Student: How can a small helical binder grip a site made mostly of loops, where aromatic rings and prolines lie among charged groups? The target is a putative thioesterase from Sphingomonadales.

Target sequence: MAKPESWRLSPAAYRFVTSIDTRFQDIDTMGHINNVAISGIFETARIRFHHHLGRHPQEQGVRWLVANVNLNFVEEAHFPYPFEVHCAIGHIGRTSWTISSAGFQKGVCVATADTTVVTHGSEGRRAIDETLRAAMERNFIIRPD

Starting binder: MSERELFMYLQAIIYVDYLIDRGYSKEEIKEKLRKEMPGLSSNAVEAIIEVAKTGNFEALKEVPPEDIEILKRLVKEFKRKNQ

Computed backbone of the complex, before any changes:
């Protein structure tokens, strides 16, 4: 498969990292970590990244919903090496944001993800609160010139 | 032995090698290996640890000689690609 742009495959582009163990049970019939397990690893990383940004207010009727996940599988992944998953904010909209992520094993990028999250209130889409927006801005992806 | 059993031995050897490299004790390695691969007998666990520590594939007494040669090749290839 064609790789994402090279700067997306560098830890230096990102603001947050977390280590997630692989499991023997996640090996597919081809001897590699299966794509569903990799998707779950990225989901765990997103959850940890959101905690890093700060939990959103405990307002009634306000929810964060994943609207899209775009995964690119760059290299095969193996047990028993952990995933080092890097995350940053790739885009901030009025009612949505994108989390850009890259997963590494032993210093090699094995996958990237771009996940769009939307806020919803009782009357539909809802603007990102100012505290969360400020945290997102501090954690924005580092693009090359 | 079956292809699946052979693959399990490959992955177990690689896992133990990884754990040794991280500095885990023998008792910690046994615990972790049993958790990840609960179908392995105590004798298989001991033999796998011996293989990872010393390279002595003859410790795998339950594995036929022709499968030992295949397993040696698989371990070597995996390490060349991933370590």
């Amino acid at each position: 498969m064609a790789k994402p742009e090279s700067w997306r495959l560098s830890p230096a582009a990102y603001r947050f990292v977390t280590s997630i163990d692989t499991r023997f049970q996640d090996i597919d019939t081809m001897g590699h970590i299966n794509n569903v397990a990799i998707s779950g690893i990225f989901e765990t990383a997103r959850i940890r990244f959101h905690h890093h940004l700060g939990r959103h207010p405990q307002e009634q009727g306000v929810r964060w919903l994943v609207a899209n996940v775009n995964l690119n599988f760059v290299e095969e992944a193996h047990f028993p090496y952990p995933f080092e998953v890097h995350c940053a904010i790739g885009h901030i909209g009025r009612t949505s944001w994108t989390i850009s992520s890259a997963g590494f094993q032993k210093g090699v990028c094995v996958a990237t993800a771009d996940t769009t999250v939307v806020t919803h209130g009782s009357e539909g889409r809802r603007a990102i609160d100012e505290t969360l927006r400020a945290a997102m801005e501090r954690n924005f992806i580092i693009r090359p010139d | 032995m079956s292809e699946r059993e052979l693959f399990m031995y490959l992955q177990a050897i690689i896992y133990v090698d990884y754990l040794i490299d991280r500095g885990y004790s023998k008792e910690e390695i046994k615990e972790k290996l049993r958790k990840e691969m609960p179908g392995l007998s105590s004798n298989a666990v001991e033999a796998i640890i011996e293989v990872a520590k010393t390279g002595n594939f003859e410790a795998l007494k339950e594995v036929p000689p022709e499968d030992i040669e295949i397993l040696k090749r698989l371990v070597k290839e995996f390490k060349r690609k991933n370590q």

Tutor: It has to cover the nonpolar surfaces without stranding polar groups away from water. Every structure and binding outcome we discuss is a computed prediction, not a measurement. Each step makes one edit to the baseline, the best design so far.

Student: The binder's Glu36, in helix 2, forms a salt bridge with the target's Arg23, hydrogen-bonds to its Phe24 backbone and touches its Phe79. After glutamate 36 to glutamine, how well does it bind?

Tutor: About as well as before, by prediction, so the baseline stays. Gln36 loses Arg23 but keeps the backbone bond and Phe79 contact. That suggests reach and hydrogen bonding matter more than charge.

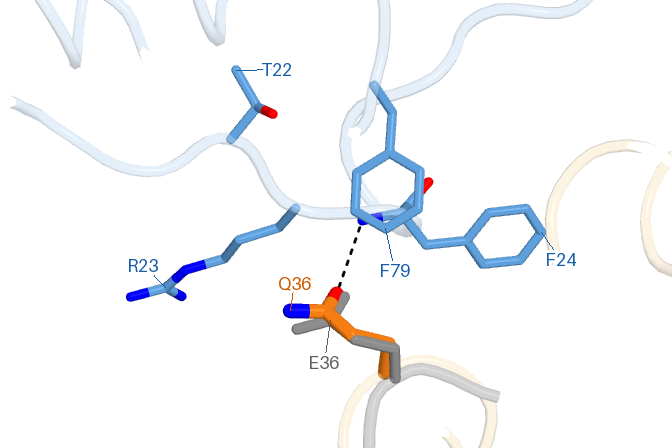
Glutamate 36 to glutamine near the target's Thr22, Arg23, Phe24 and Phe79, with the old side chain gray, the new one orange and target residues blue. In every panel, a dashed line is a polar contact in that particular model; a bond that most other predictions lack is treated as absent in the text.

Student: Tyr18, in the binder's helix 1, lies against the target's Pro80 and Tyr81. Which way does binding move with tyrosine 18 to isoleucine?

Tutor: Downward, in the model. Ile18 still touches both, and the binder's Met8 and Ile14 gain contacts, but its Phe7 and Gln11 leave the target's Ile27, and a hydrogen bond to the target's His78 goes. Perhaps a short, branched side chain seats the helix differently from a broad ring.

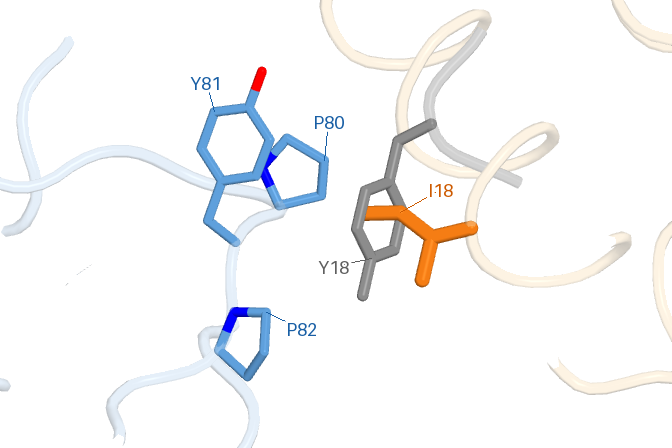
Tyrosine 18 to isoleucine, with the target's Pro80, Tyr81 and Pro82.

Student: The binder's Phe78, in helix 4, meets the target's His78 and Tyr81. How would binding shift with phenylalanine 78 to leucine?

Tutor: It is predicted to weaken, and the binder has no reliable placement. Leucine is also hydrophobic, so the missing ingredient may be a flat face to set against those rings.

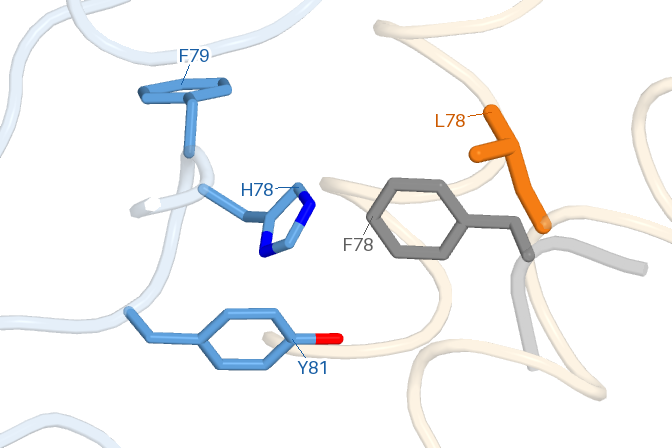
Phenylalanine 78 to leucine, with the target's His78, Phe79 and Tyr81.

Student: Tyr15, in the binder's helix 1, rests on the target's Phe79 and Pro80. Is binding better or worse after tyrosine 15 to phenylalanine?

Tutor: Neither; the predictions are similar, and we keep tyrosine. Phe15 holds the same contacts, so the hydroxyl seems dispensable. Elsewhere, the binder's Met8 reaches the target's Phe24, while its Lys35 comes near the like-charged target Arg23.

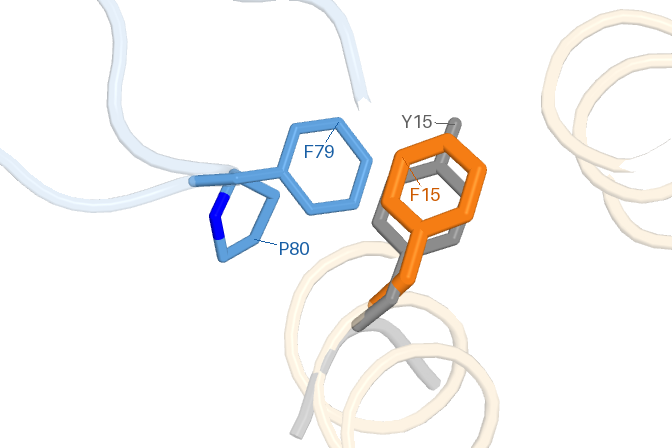
Tyrosine 15 to phenylalanine, with the target's Phe79 and Pro80.

Student: At that same contact with Phe79 and Pro80, how well does it bind after tyrosine 15 to lysine?

Tutor: Far less well, the model predicts, with no convincing arrangement of the complex. Lysine probably fails to replace the ring's surface, and it brings a charge to a nonpolar patch.

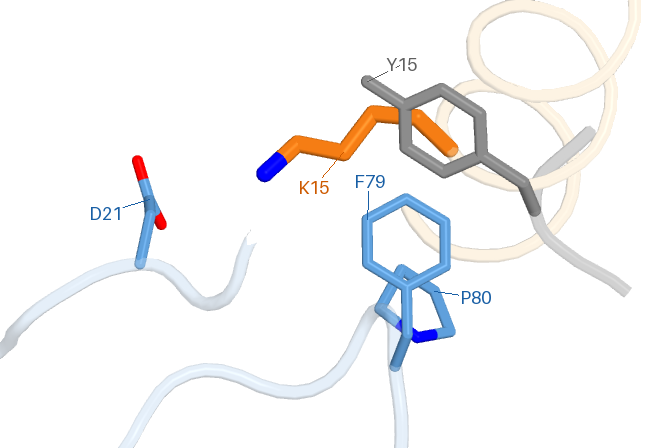
Tyrosine 15 to lysine, with the target's Asp21, Phe79 and Pro80.

Student: The binder's Asn82, in helix 4, touches and hydrogen-bonds to the target's His78, while its backbone bonds to the target's Lys106. Which direction for asparagine 82 to histidine?

Tutor: Upward: predicted binding improves, and this becomes the baseline. His82 lies against the target's His78 without either hydrogen bond, and the binder's Tyr18 picks up the target's Pro82. Contact between rings may be worth more here than the amide's bonding.

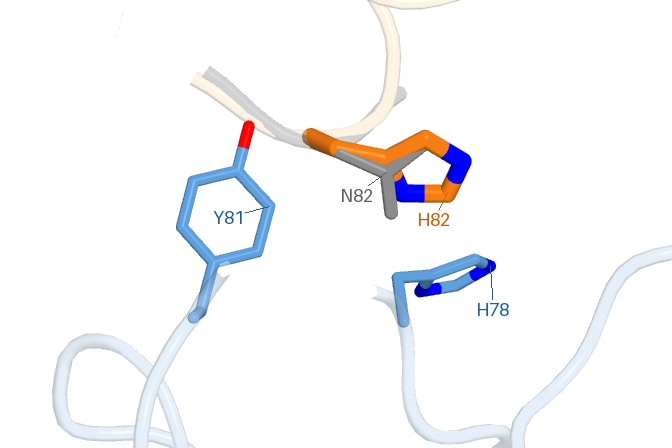
Asparagine 82 to histidine, with the target's His78 and Tyr81.

Student: Gln11, in the binder's helix 1, touches the target's Phe24 and Ile27. How would glutamine 11 to asparagine shift binding?

Tutor: It is not expected to shift, so glutamine stays. Asn11 retains only Phe24, and the binder's Phe78 slips off the target's His78. Possibly neither polar amide gains much from these nonpolar neighbours.

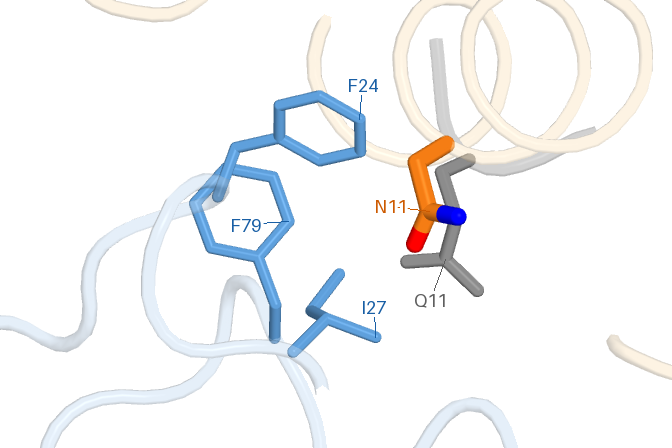
Glutamine 11 to asparagine, with the target's Phe24, Ile27 and Phe79.

Student: The binder's Phe7, early in helix 1, sits against the target's Ile27 and Gly31. Better or worse after phenylalanine 7 to tryptophan?

Tutor: Worse, according to the prediction. Trp7 makes no consistent contact with the target. Its double ring may be too bulky to settle against this loop.

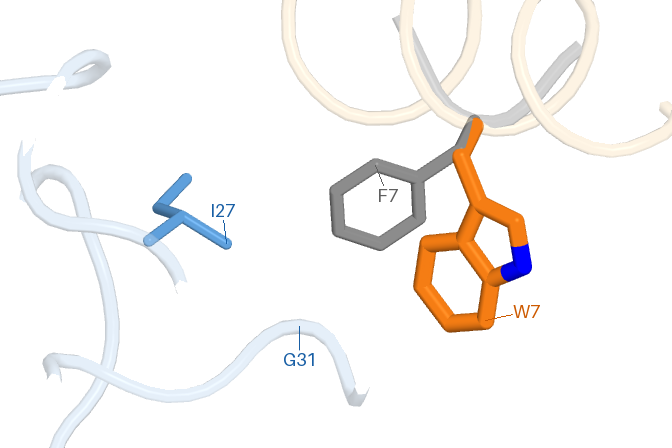
Phenylalanine 7 to tryptophan, with the target's Ile27 and Gly31.

Student: Back to the binder's ring on the target's Phe79 and Pro80. How well does it bind after tyrosine 15 to serine?

Tutor: Much less well, by prediction, and its position on the target becomes uncertain. Serine is small and polar, so it presumably leaves that patch uncovered.

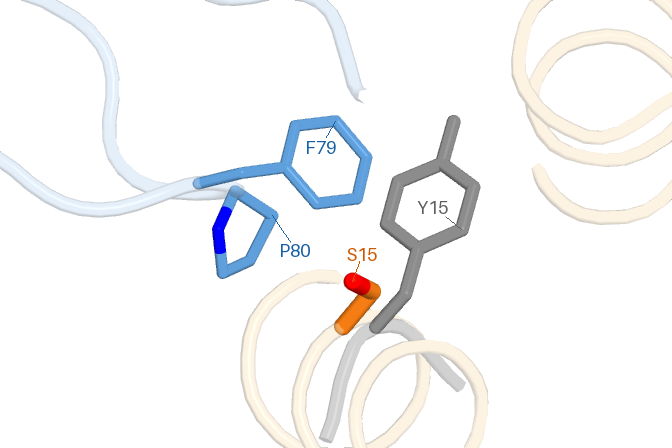
Tyrosine 15 to serine, with the target's Phe79 and Pro80.

Student: And where the binder meets the target's Ile27 and Gly31, which direction for phenylalanine 7 to asparagine?

Tutor: Computed binding goes down. Asn7 only grazes those residues. The binder's His82 regains the backbone bond to the target's Lys106, while its Tyr18 loses the target's Pro82. A short polar group likely offers too little hydrophobic surface.

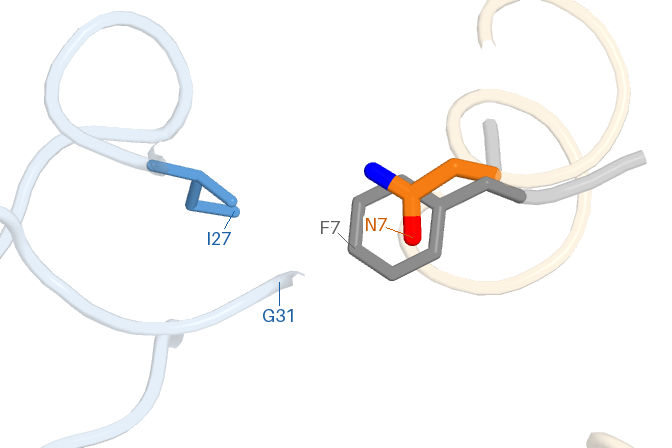
Phenylalanine 7 to asparagine, with the target's Ile27 and Gly31.

Student: The binder's Glu36 reaches the target's Arg23, Phe79 and Phe24 backbone. How would glutamate 36 to aspartate shift binding?

Tutor: It is predicted to weaken sharply, leaving no dependable complex. Aspartate keeps the charge but is one carbon shorter. Since glutamine is tolerated, the likely problem is falling short of the backbone hydrogen bond.

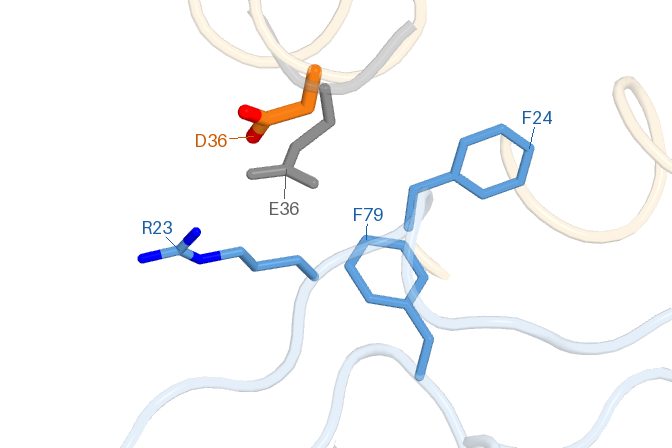
Glutamate 36 to aspartate, with the target's Arg23, Phe24 and Phe79.

Student: Among those same partners, better or worse after glutamate 36 to tyrosine?

Tutor: Far worse in the model, which cannot place the binder with confidence. A rigid ring probably crowds the spot and cannot present its hydroxyl where glutamate or glutamine meets the backbone.

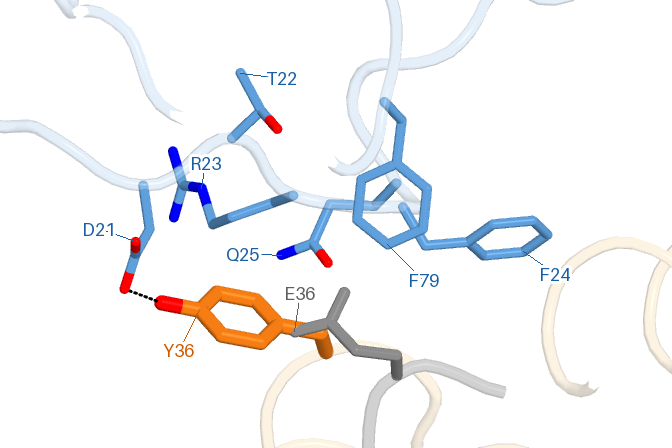
Glutamate 36 to tyrosine, with the target's Asp21, Thr22, Arg23, Phe24, Gln25 and Phe79.

Student: How well does it bind after phenylalanine 7 to tyrosine, changing the ring beside the target's Ile27 and Gly31?

Tutor: Less well, the prediction says. Like tryptophan, Tyr7 finds no lasting hold on the target. Even a hydroxyl may add unwelcome length or polarity.

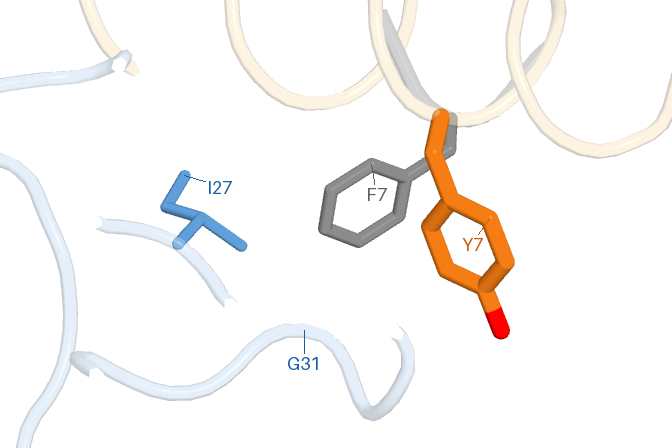
Phenylalanine 7 to tyrosine, with the target's Ile27 and Gly31.

Student: Which way does phenylalanine 7 to leucine move binding, at that same loop?

Tutor: Upward, in the model, so Leu7 joins His82 in the baseline. It touches the target's Gly31 but no longer Ile27, and the binder's Tyr18 loses the target's Pro82. The contacts don't explain the gain, though a compact nonpolar side chain may simply fit more easily.

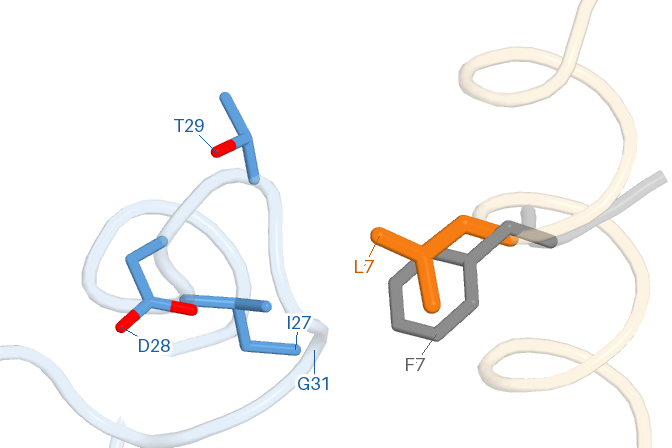
Phenylalanine 7 to leucine, with the target's Ile27, Asp28, Thr29 and Gly31.

Student: The binder's Tyr15 covers the target's Phe79 and Pro80. How would tyrosine 15 to valine shift binding?

Tutor: It is expected to weaken greatly, with no trustworthy binding position. Valine is nonpolar but short, and branching near the backbone suits helices poorly. Only phenylalanine has matched tyrosine here, which points to a need for a ring.

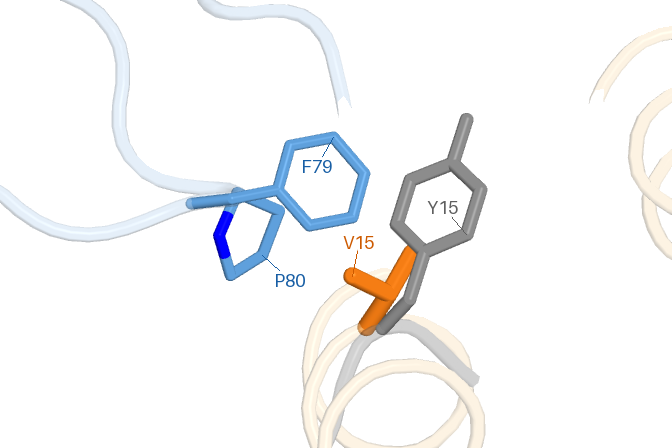
Tyrosine 15 to valine, laid onto the earlier design's pose, with the target's Phe79 and Pro80.

Student: The binder's Gln11 still meets the target's Phe24 and Ile27. Better or worse after glutamine 11 to phenylalanine?

Tutor: Better, by prediction, and it enters the baseline. Phe11 keeps both contacts and adds the target's Gly31 and Phe79, while the binder's Leu7 lets go of Gly31. The ring seems to fill a hydrophobic space that neither amide exploits, bridging two stretches of the target.

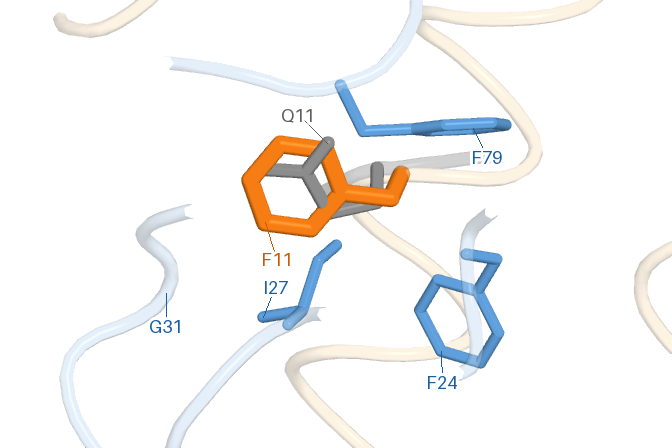
Glutamine 11 to phenylalanine, with the target's Phe24, Ile27, Gly31 and Phe79.

Student: In this baseline, Met8 in the binder's helix 1 touches the target's Phe24. How well does it bind after methionine 8 to tyrosine?

Tutor: Less well, as modelled. Tyr8 still touches Phe24, and the binder's Glu36 now leans on that residue too. Those contacts don't account for the loss; flexible methionine may conform better than a stiff ring.

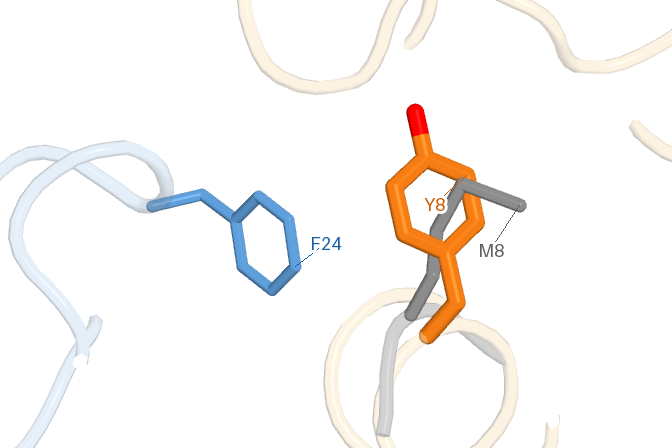
Methionine 8 to tyrosine, with the target's Phe24.

Student: Against the same Phe24, which direction for methionine 8 to phenylalanine?

Tutor: Predicted binding deteriorates, so methionine stays. The contacts mirror those with tyrosine, including the new one from Glu36. That implicates the ring's shape or bulk rather than the hydroxyl.

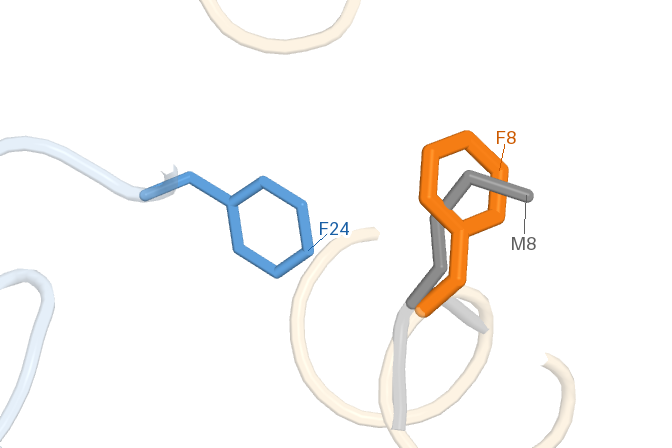
Methionine 8 to phenylalanine, with the target's Phe24.

Student: Ile14, in the binder's helix 1, just brushes the target's Pro80 and Tyr81. How would isoleucine 14 to tyrosine shift binding?

Tutor: It would weaken greatly, the model suggests. Tyr14 presses against both and hydrogen-bonds to Tyr81, but the binder's Phe78 loses the target's His78 and Tyr81. The new ring appears to displace a more valuable contact.

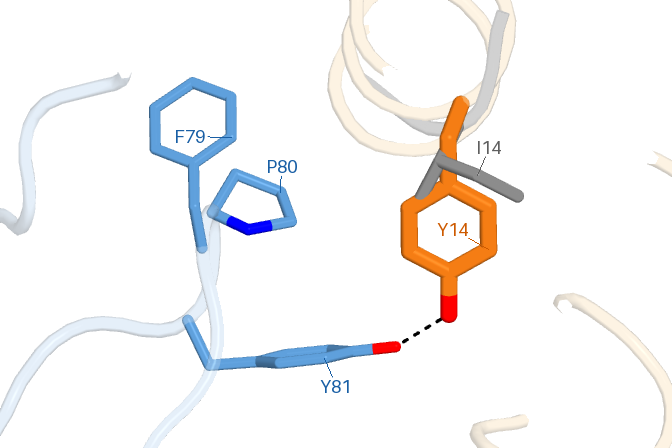
Isoleucine 14 to tyrosine, with the target's Phe79, Pro80 and Tyr81.

Student: Which design comes out best overall?

Tutor: The one carrying asparagine 82 to histidine, phenylalanine 7 to leucine and glutamine 11 to phenylalanine. It is predicted to bind far better than the start, with a confidently modelled interface.

Final binder: MSERELLMYLFAIIYVDYLIDRGYSKEEIKEKLRKEMPGLSSNAVEAIIEVAKTGNFEALKEVPPEDIEILKRLVKEFKRKHQ

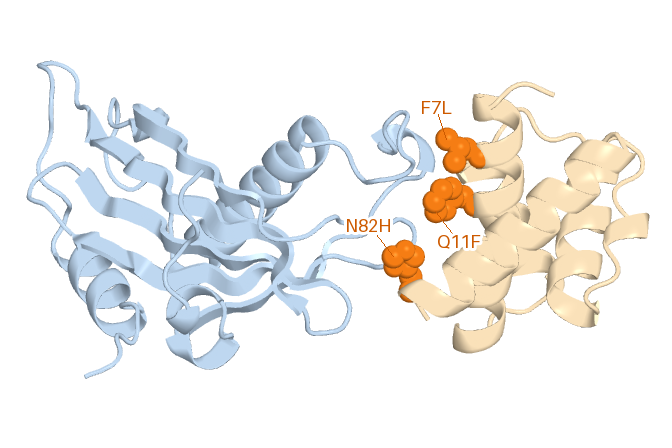
The whole final complex, with the target pale blue, the binder pale orange and side chains that differ from the start as orange spheres.

Student: So what does this target want from a binder?

Tutor: The predictions favor rings over its nonpolar and aromatic surfaces. The binder's Phe11 spans the target's Phe24, Ile27, Gly31 and Phe79. Tyrosine or phenylalanine at binder position 15 covers Phe79 and Pro80, and Tyr18 covers Pro80 and Tyr81. From helix 4, the binder's Phe78 meets the target's His78 and Tyr81, while its His82 adds contact with His78 and a backbone bond to Lys106.

At binder position 36, they favor glutamate or glutamine, long enough to hydrogen-bond to the target's Phe24 backbone, with the Arg23 salt bridge apparently optional. The binder's Met8 and Met37 also rest against Phe24, though Met37 is untested. Leucine does best at position 7, even without a direct contact in the final complex.

They disfavor giving up the rings at binder positions 15, 18 and 78, putting a shorter or aromatic residue at 36, and putting larger rings or a polar amide at 7. Rings at 8 and tyrosine at 14 are also best avoided, since a new contact seems to help only when it fits without disturbing its neighbours.